User: The target is a YlxR domain-containing protein from unclassified Frondihabitans.

Target sequence: MASLAPRAQGSSMKSVRTCIGTRTRAPRSSLLRVVARDGRVIADASATEPGRGAWLMPTMQAYETAVRRKAFRRALRLDAEPDTGDLLLYLQRHEQSVNNPNESSLP

Starting nanobody, numbered sequentially: QVQLQESGGGLVQAGGSLRLSCAASGNINENNYMGWYRQAPGKEREFVAGIYRGTTTYADSVKGRFTISRDNAKNTVYLQMNSLKPEDTAVYYCAAVDTRPPSIYWGQGTQVTVSS

Reply: All structures and binding effects here are predictions from modelled interfaces, not measurements.

User: If we introduce G50->F and T99->D, should we expect the binder to improve?

Reply: No, expect a steep decline. In CDR2, G50 grazes target L89 and Q92, while T99 in CDR3 rests against target P82 and D83. The variant has no reliable pose. Crowding by phenylalanine or repulsion between aspartates could be responsible.

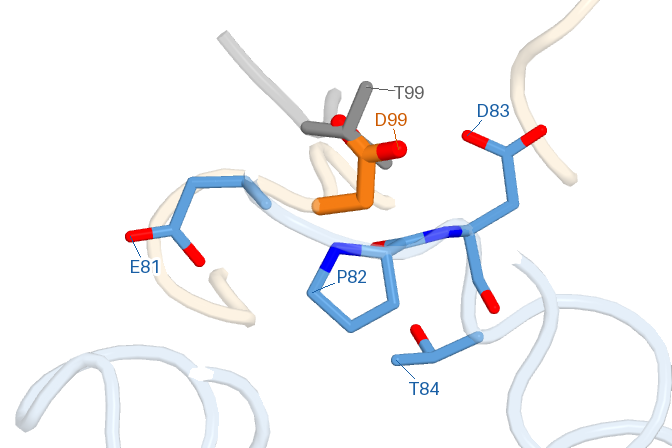
T99->D overlaid on the reference pose near target E81 to T84, with the old side chain gray, the new orange and the target blue. The close-ups each come from a single predicted structure, whose polar contacts are dashed; the discussion ignores those that don't recur across predictions.

User: Might V97->I with P102->K be expected to bind more poorly?

Reply: Yes, much poorer binding is expected. Both lie in CDR3, where V97 brushes target Y63, T84 and L88, and P102 sits against target V67, K70 and E81. No convincing pose emerges. Lysine may loosen the loop or repel K70, but its effect is not isolated.

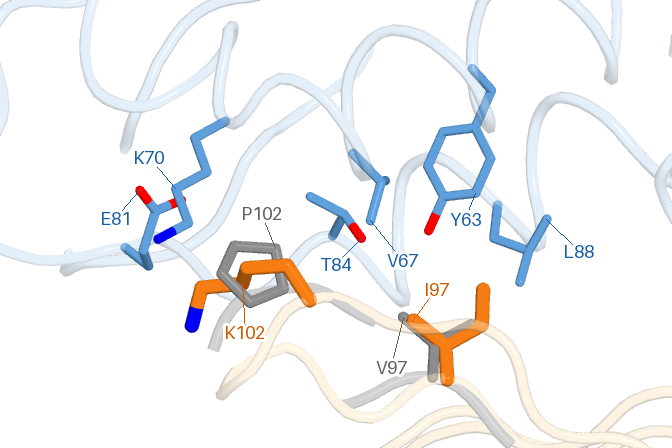
P102->K and V97->I with target Y63, V67, K70, E81, T84 and L88.

User: Is G50->F with T99->N predicted to bind less or more avidly than the reference?

Reply: Far less avidly. Again the pose is uncertain, even with neutral asparagine replacing the threonine beside target D83. Charge alone therefore cannot explain both variants, and suspicion falls on the bulky phenylalanine they share.

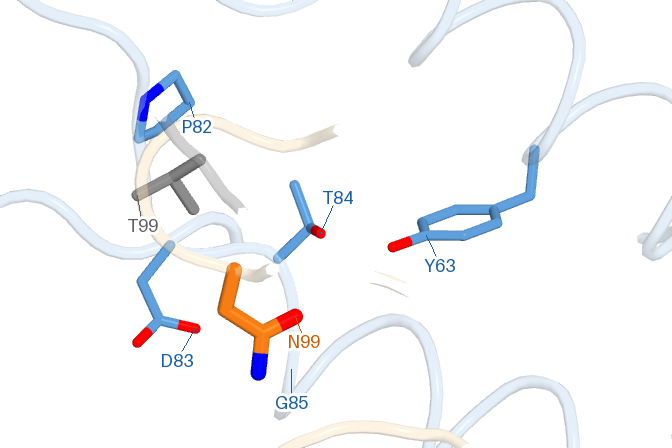
T99->N with target Y63 and P82 to G85.

User: Briefly, what is the predicted binding consequence of T56->P?

Reply: Decline. T56 in CDR2 has a backbone hydrogen bond with target R93, whereas proline keeps no stable contact and the pose shifts. Its ring may force an unsuitable backbone shape.

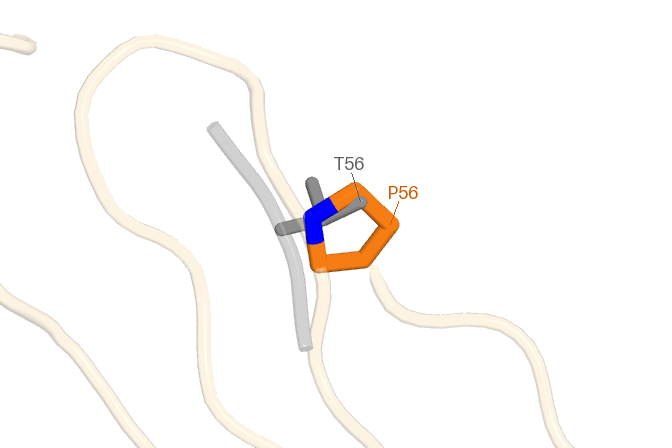
T56->P, with no target residue near enough to draw.

User: Classify the predicted effect of G50->L with T57->V on affinity: enhancing, neutral or detrimental?

Reply: Detrimental. Leucine presses against target L89 and Q92, and valine keeps threonine's contacts with target L89 and R93. Binder Y37 and W106 reach target M60, but Y37 loses its hydrogen bond to Q92 and binder Y33 leaves L89. Filling the space at position 50 may displace useful neighbours.

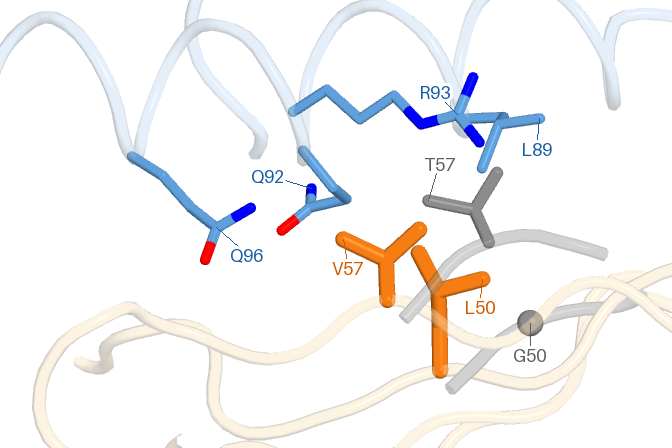
T57->V and G50->L with target L89, Q92, R93 and Q96.

User: Should we expect improvement from T55->F with R100->S?

Reply: No, expect no meaningful change, so the reference stays. In CDR2, phenylalanine extends the contact with target L89 to R93. In CDR3, serine still touches target D83 but gives up arginine's salt bridge to it and hydrogen bond to the target E81 backbone. The pose shifts, trading some Q92 contacts for target M60 and Q61, so gains may offset losses.

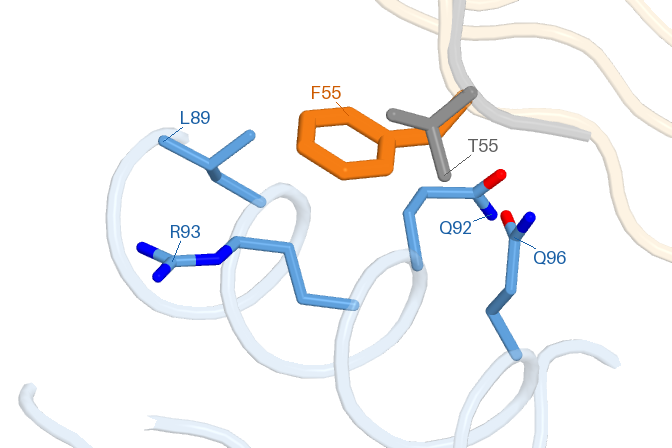
T55->F near target L89, Q92, R93 and Q96, with the old binder overlaid on the new pose.

User: Might Y52->F with P102->K bind more poorly?

Reply: Yes, far poorer binding is expected. Y52 in CDR2 lies against target G85, D86 and L89, and phenylalanine removes only its hydroxyl, yet no dependable pose results. Both variants containing P102->K fare this way, which implicates it without clearing its partners.

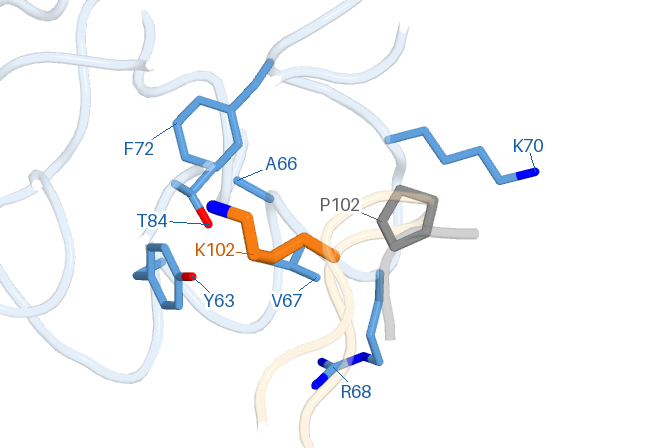
P102->K overlaid on the reference pose near target Y63, V67, K70 and T84.

User: Would I51->L with T55->A bind less or more avidly?

Reply: About equally avidly, by prediction, and neither is kept. Position 51 in CDR2 only skims target L89 with either side chain. Alanine reduces position 55's contact with L89, while binder Y37 picks up target L106 and binder Y52 picks up target D83. Position 55 appears tolerant.

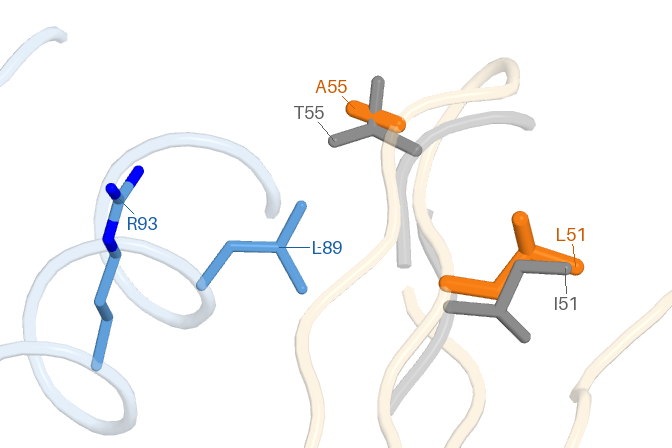
T55->A and I51->L with target L89 and R93.

User: Sum up the predicted consequence of Y52->A.

Reply: Sharp decline. This lone substitution removes the ring covering target G85, D86 and L89, and leaves no trustworthy pose. The small glycine probably lets a flat aromatic ring nestle against the helix, a fit alanine cannot supply.

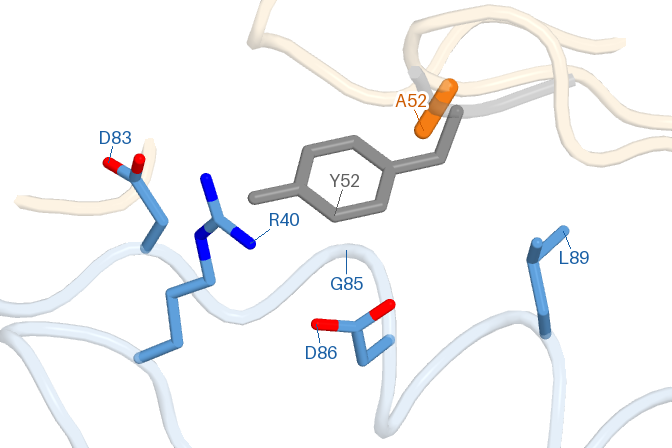
Y52->A overlaid on the reference pose near target R40, D83, G85, D86 and L89.

User: Is R100->N predicted to be enhancing, neutral or detrimental?

Reply: Detrimental. Asparagine touches target D83 but loses the salt bridge and the hydrogen bond to target E81. In the shifted pose, binder T99 gains hydrogen bonds with target T84, while binder Y37 and F47 lose their hold on target Q92. Arginine seems to suit this acidic loop, though serine was tolerated alongside T55->F.

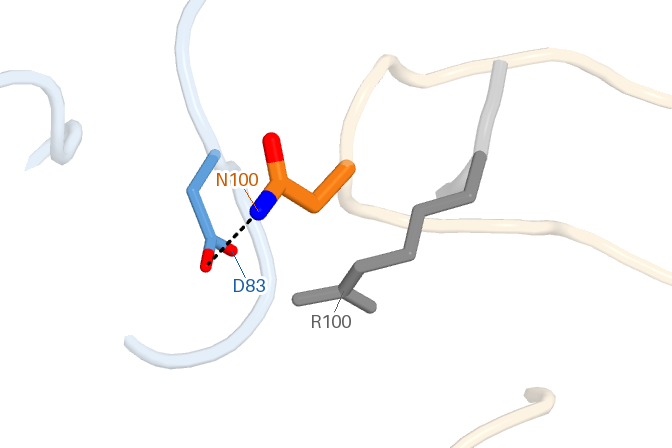
R100->N near target D83, with the old binder overlaid on the new pose.

User: If we introduce T56->N, should we expect improvement?

Reply: No, expect a decline. The backbone hydrogen bond with target R93 gives way to a faint contact with target N99. The pose shifts, moving binder P102 from target K70 to T84. Like proline, asparagine may change the shape of CDR2.

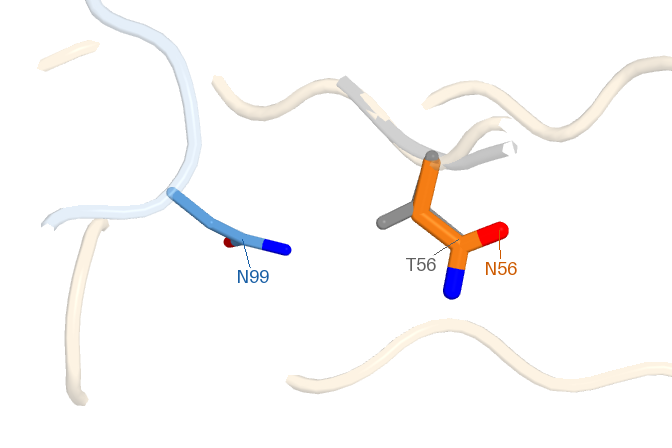
T56->N near target N99, with the old binder overlaid on the new pose.

User: Might S103->R be expected to bind more poorly?

Reply: No, it is predicted to bind better, and it becomes the reference. Serine and arginine at this CDR3 position both just graze target V67. Binder T99 gains contact with target E81, while binder T57 and P102 loosen from target R93 and V67, respectively. These contacts do not clearly explain the gain, though positive charge may complement the target's acidic residues.

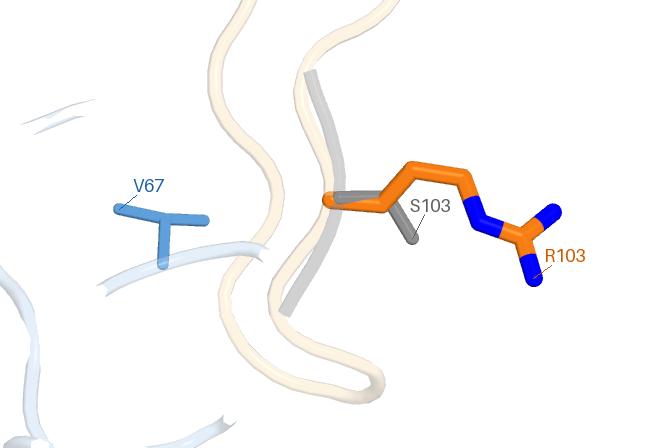
S103->R with target V67.

User: Is T57->V with P102->G predicted to bind less or more avidly than this reference?

Reply: Less avidly. Valine firms up contact with target L89 and R93, but glycine abandons target K70 and E81. The pose shifts, and although binder Y52 gains a hydrogen bond to target R40, binder Y33 and Y37 lose theirs to target Q92. Proline's rigidity may help position CDR3.

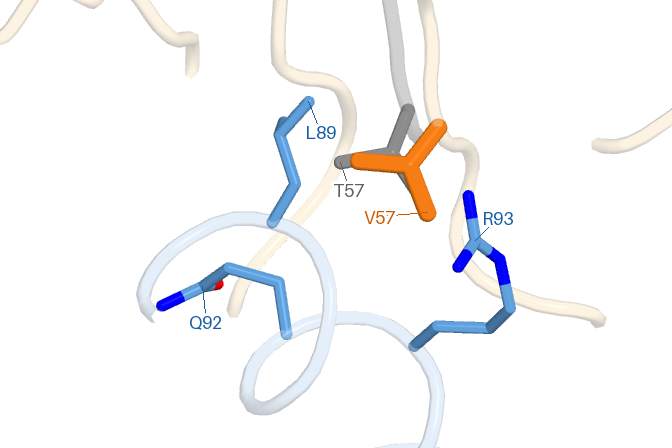
T57->V with target L89, Q92 and R93.

User: What is predicted for T56->I with T57->V?

Reply: Improvement. Both join R103 in the reference. Position 56, by now only brushing target R93, has no lasting contact as isoleucine. Valine turns light touches into packing against target L89, Q92 and R93, plausibly because a methyl suits that surface better than a hydroxyl. Yet earlier pairings with valine declined, so neither substitution earns sole credit.

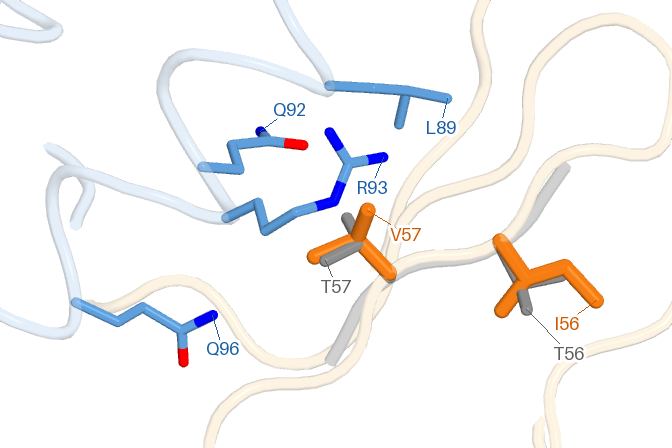
T57->V and T56->I with target L89, Q92, R93 and Q96.

User: How would you classify the predicted effect of Y33->R on affinity?

Reply: Strongly detrimental. Y33 in CDR1 packs against target L88, L89 and Q92 and hydrogen bonds to Q92. Arginine keeps that bond and the L88 contact, adding target M60 and a salt bridge to target E64, but in a different pose. The new charge pair apparently cannot replace a ring against the two leucines.

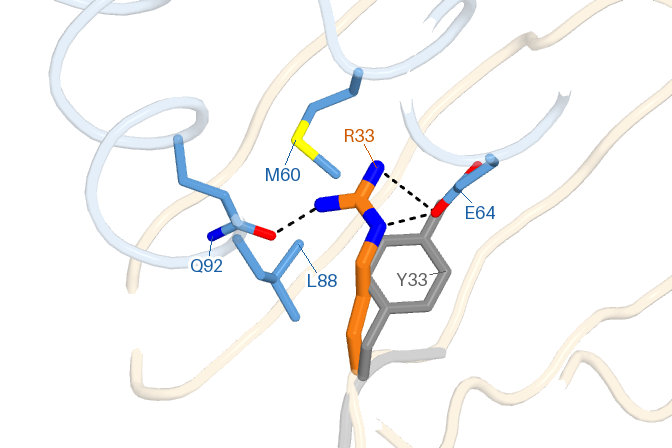
Y33->R near target M60, E64, L88 and Q92, with the old binder overlaid on the new pose.

User: Should we expect Y52->W with V57->I to improve the binder?

Reply: No, expect a large decline. Both enlarge side chains already touching target L89, and no credible pose is found. Overcrowding along the helix is plausible, but either substitution could be the cause.

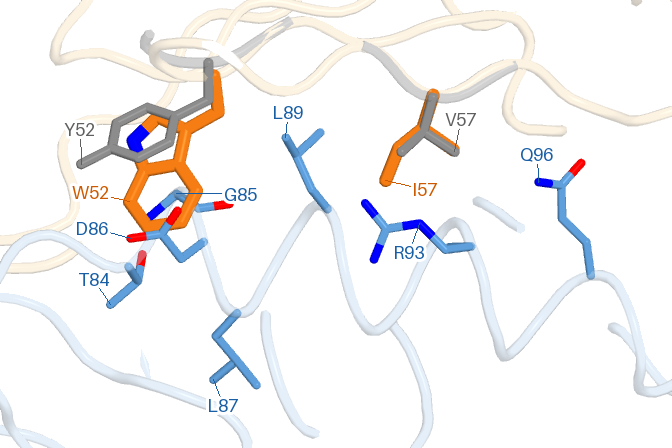
Y52->W and V57->I overlaid on the reference pose near target G85, D86, L89 and R93.

User: Might R53->V with A59->G bind more poorly?

Reply: Yes, much poorer binding is expected. In CDR2, R53 lies against target R40 despite their like charges, and A59 grazes target Q96. Neither replacement holds a contact, and binder Y33 and Y37 lose their hydrogen bonds to target Q92. Any relief of repulsion seems outweighed by lost packing or a looser backbone.

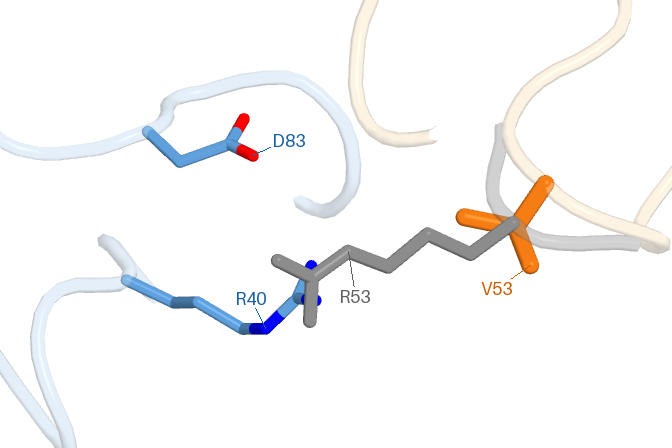
R53->V with target R40 and D83.

User: Which design is best overall, and what does this target want?

Reply: The best carries T56->I, T57->V and S103->R, with a confidently modelled interface and far better predicted binding than the start.

Final sequence: QVQLQESGGGLVQAGGSLRLSCAASGNINENNYMGWYRQAPGKEREFVAGIYRGTIVYADSVKGRFTISRDNAKNTVYLQMNSLKPEDTAVYYCAAVDTRPPRIYWGQGTQVTVSS

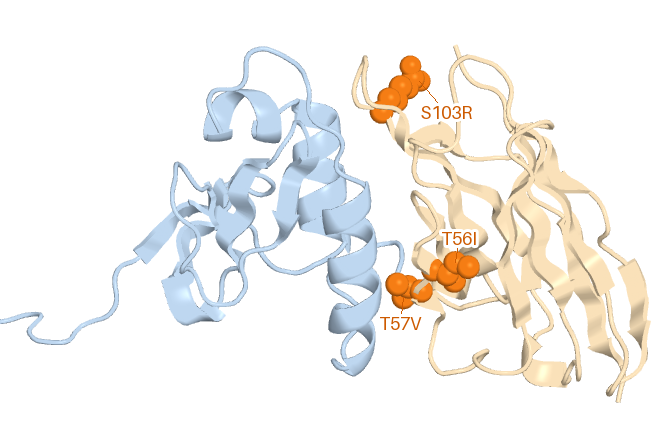
The final complex, with the target pale blue, the binder pale orange and side chains that differ from the start as orange spheres.

The predictions favor aromatic packing on the target helix from G85 to R93. That means tyrosines at binder positions 33 and 52, with Y33 and framework Y37 hydrogen bonding to target Q92 and binder F47 resting against it. Valine at 57, paired with isoleucine at 56, suits the same helix, while position 55 appears flexible in its requirements.

In CDR3, they favor T99 and R100 as hydrogen-bonding partners for target D83 and E81, rigid P102 against target K70 and E81, arginine at 103, and hydrophobic I104 against target E64 and V67.

They disfavor Y33->R, Y52->A, R100->N and proline or asparagine at 56. Less certainly, since these come only in pairs, they argue against bulk at 50, tryptophan at 52 and replacing R53 or P102. New contacts elsewhere do not bring a predicted gain in any variant that sacrifices a hydrogen bond to target Q92.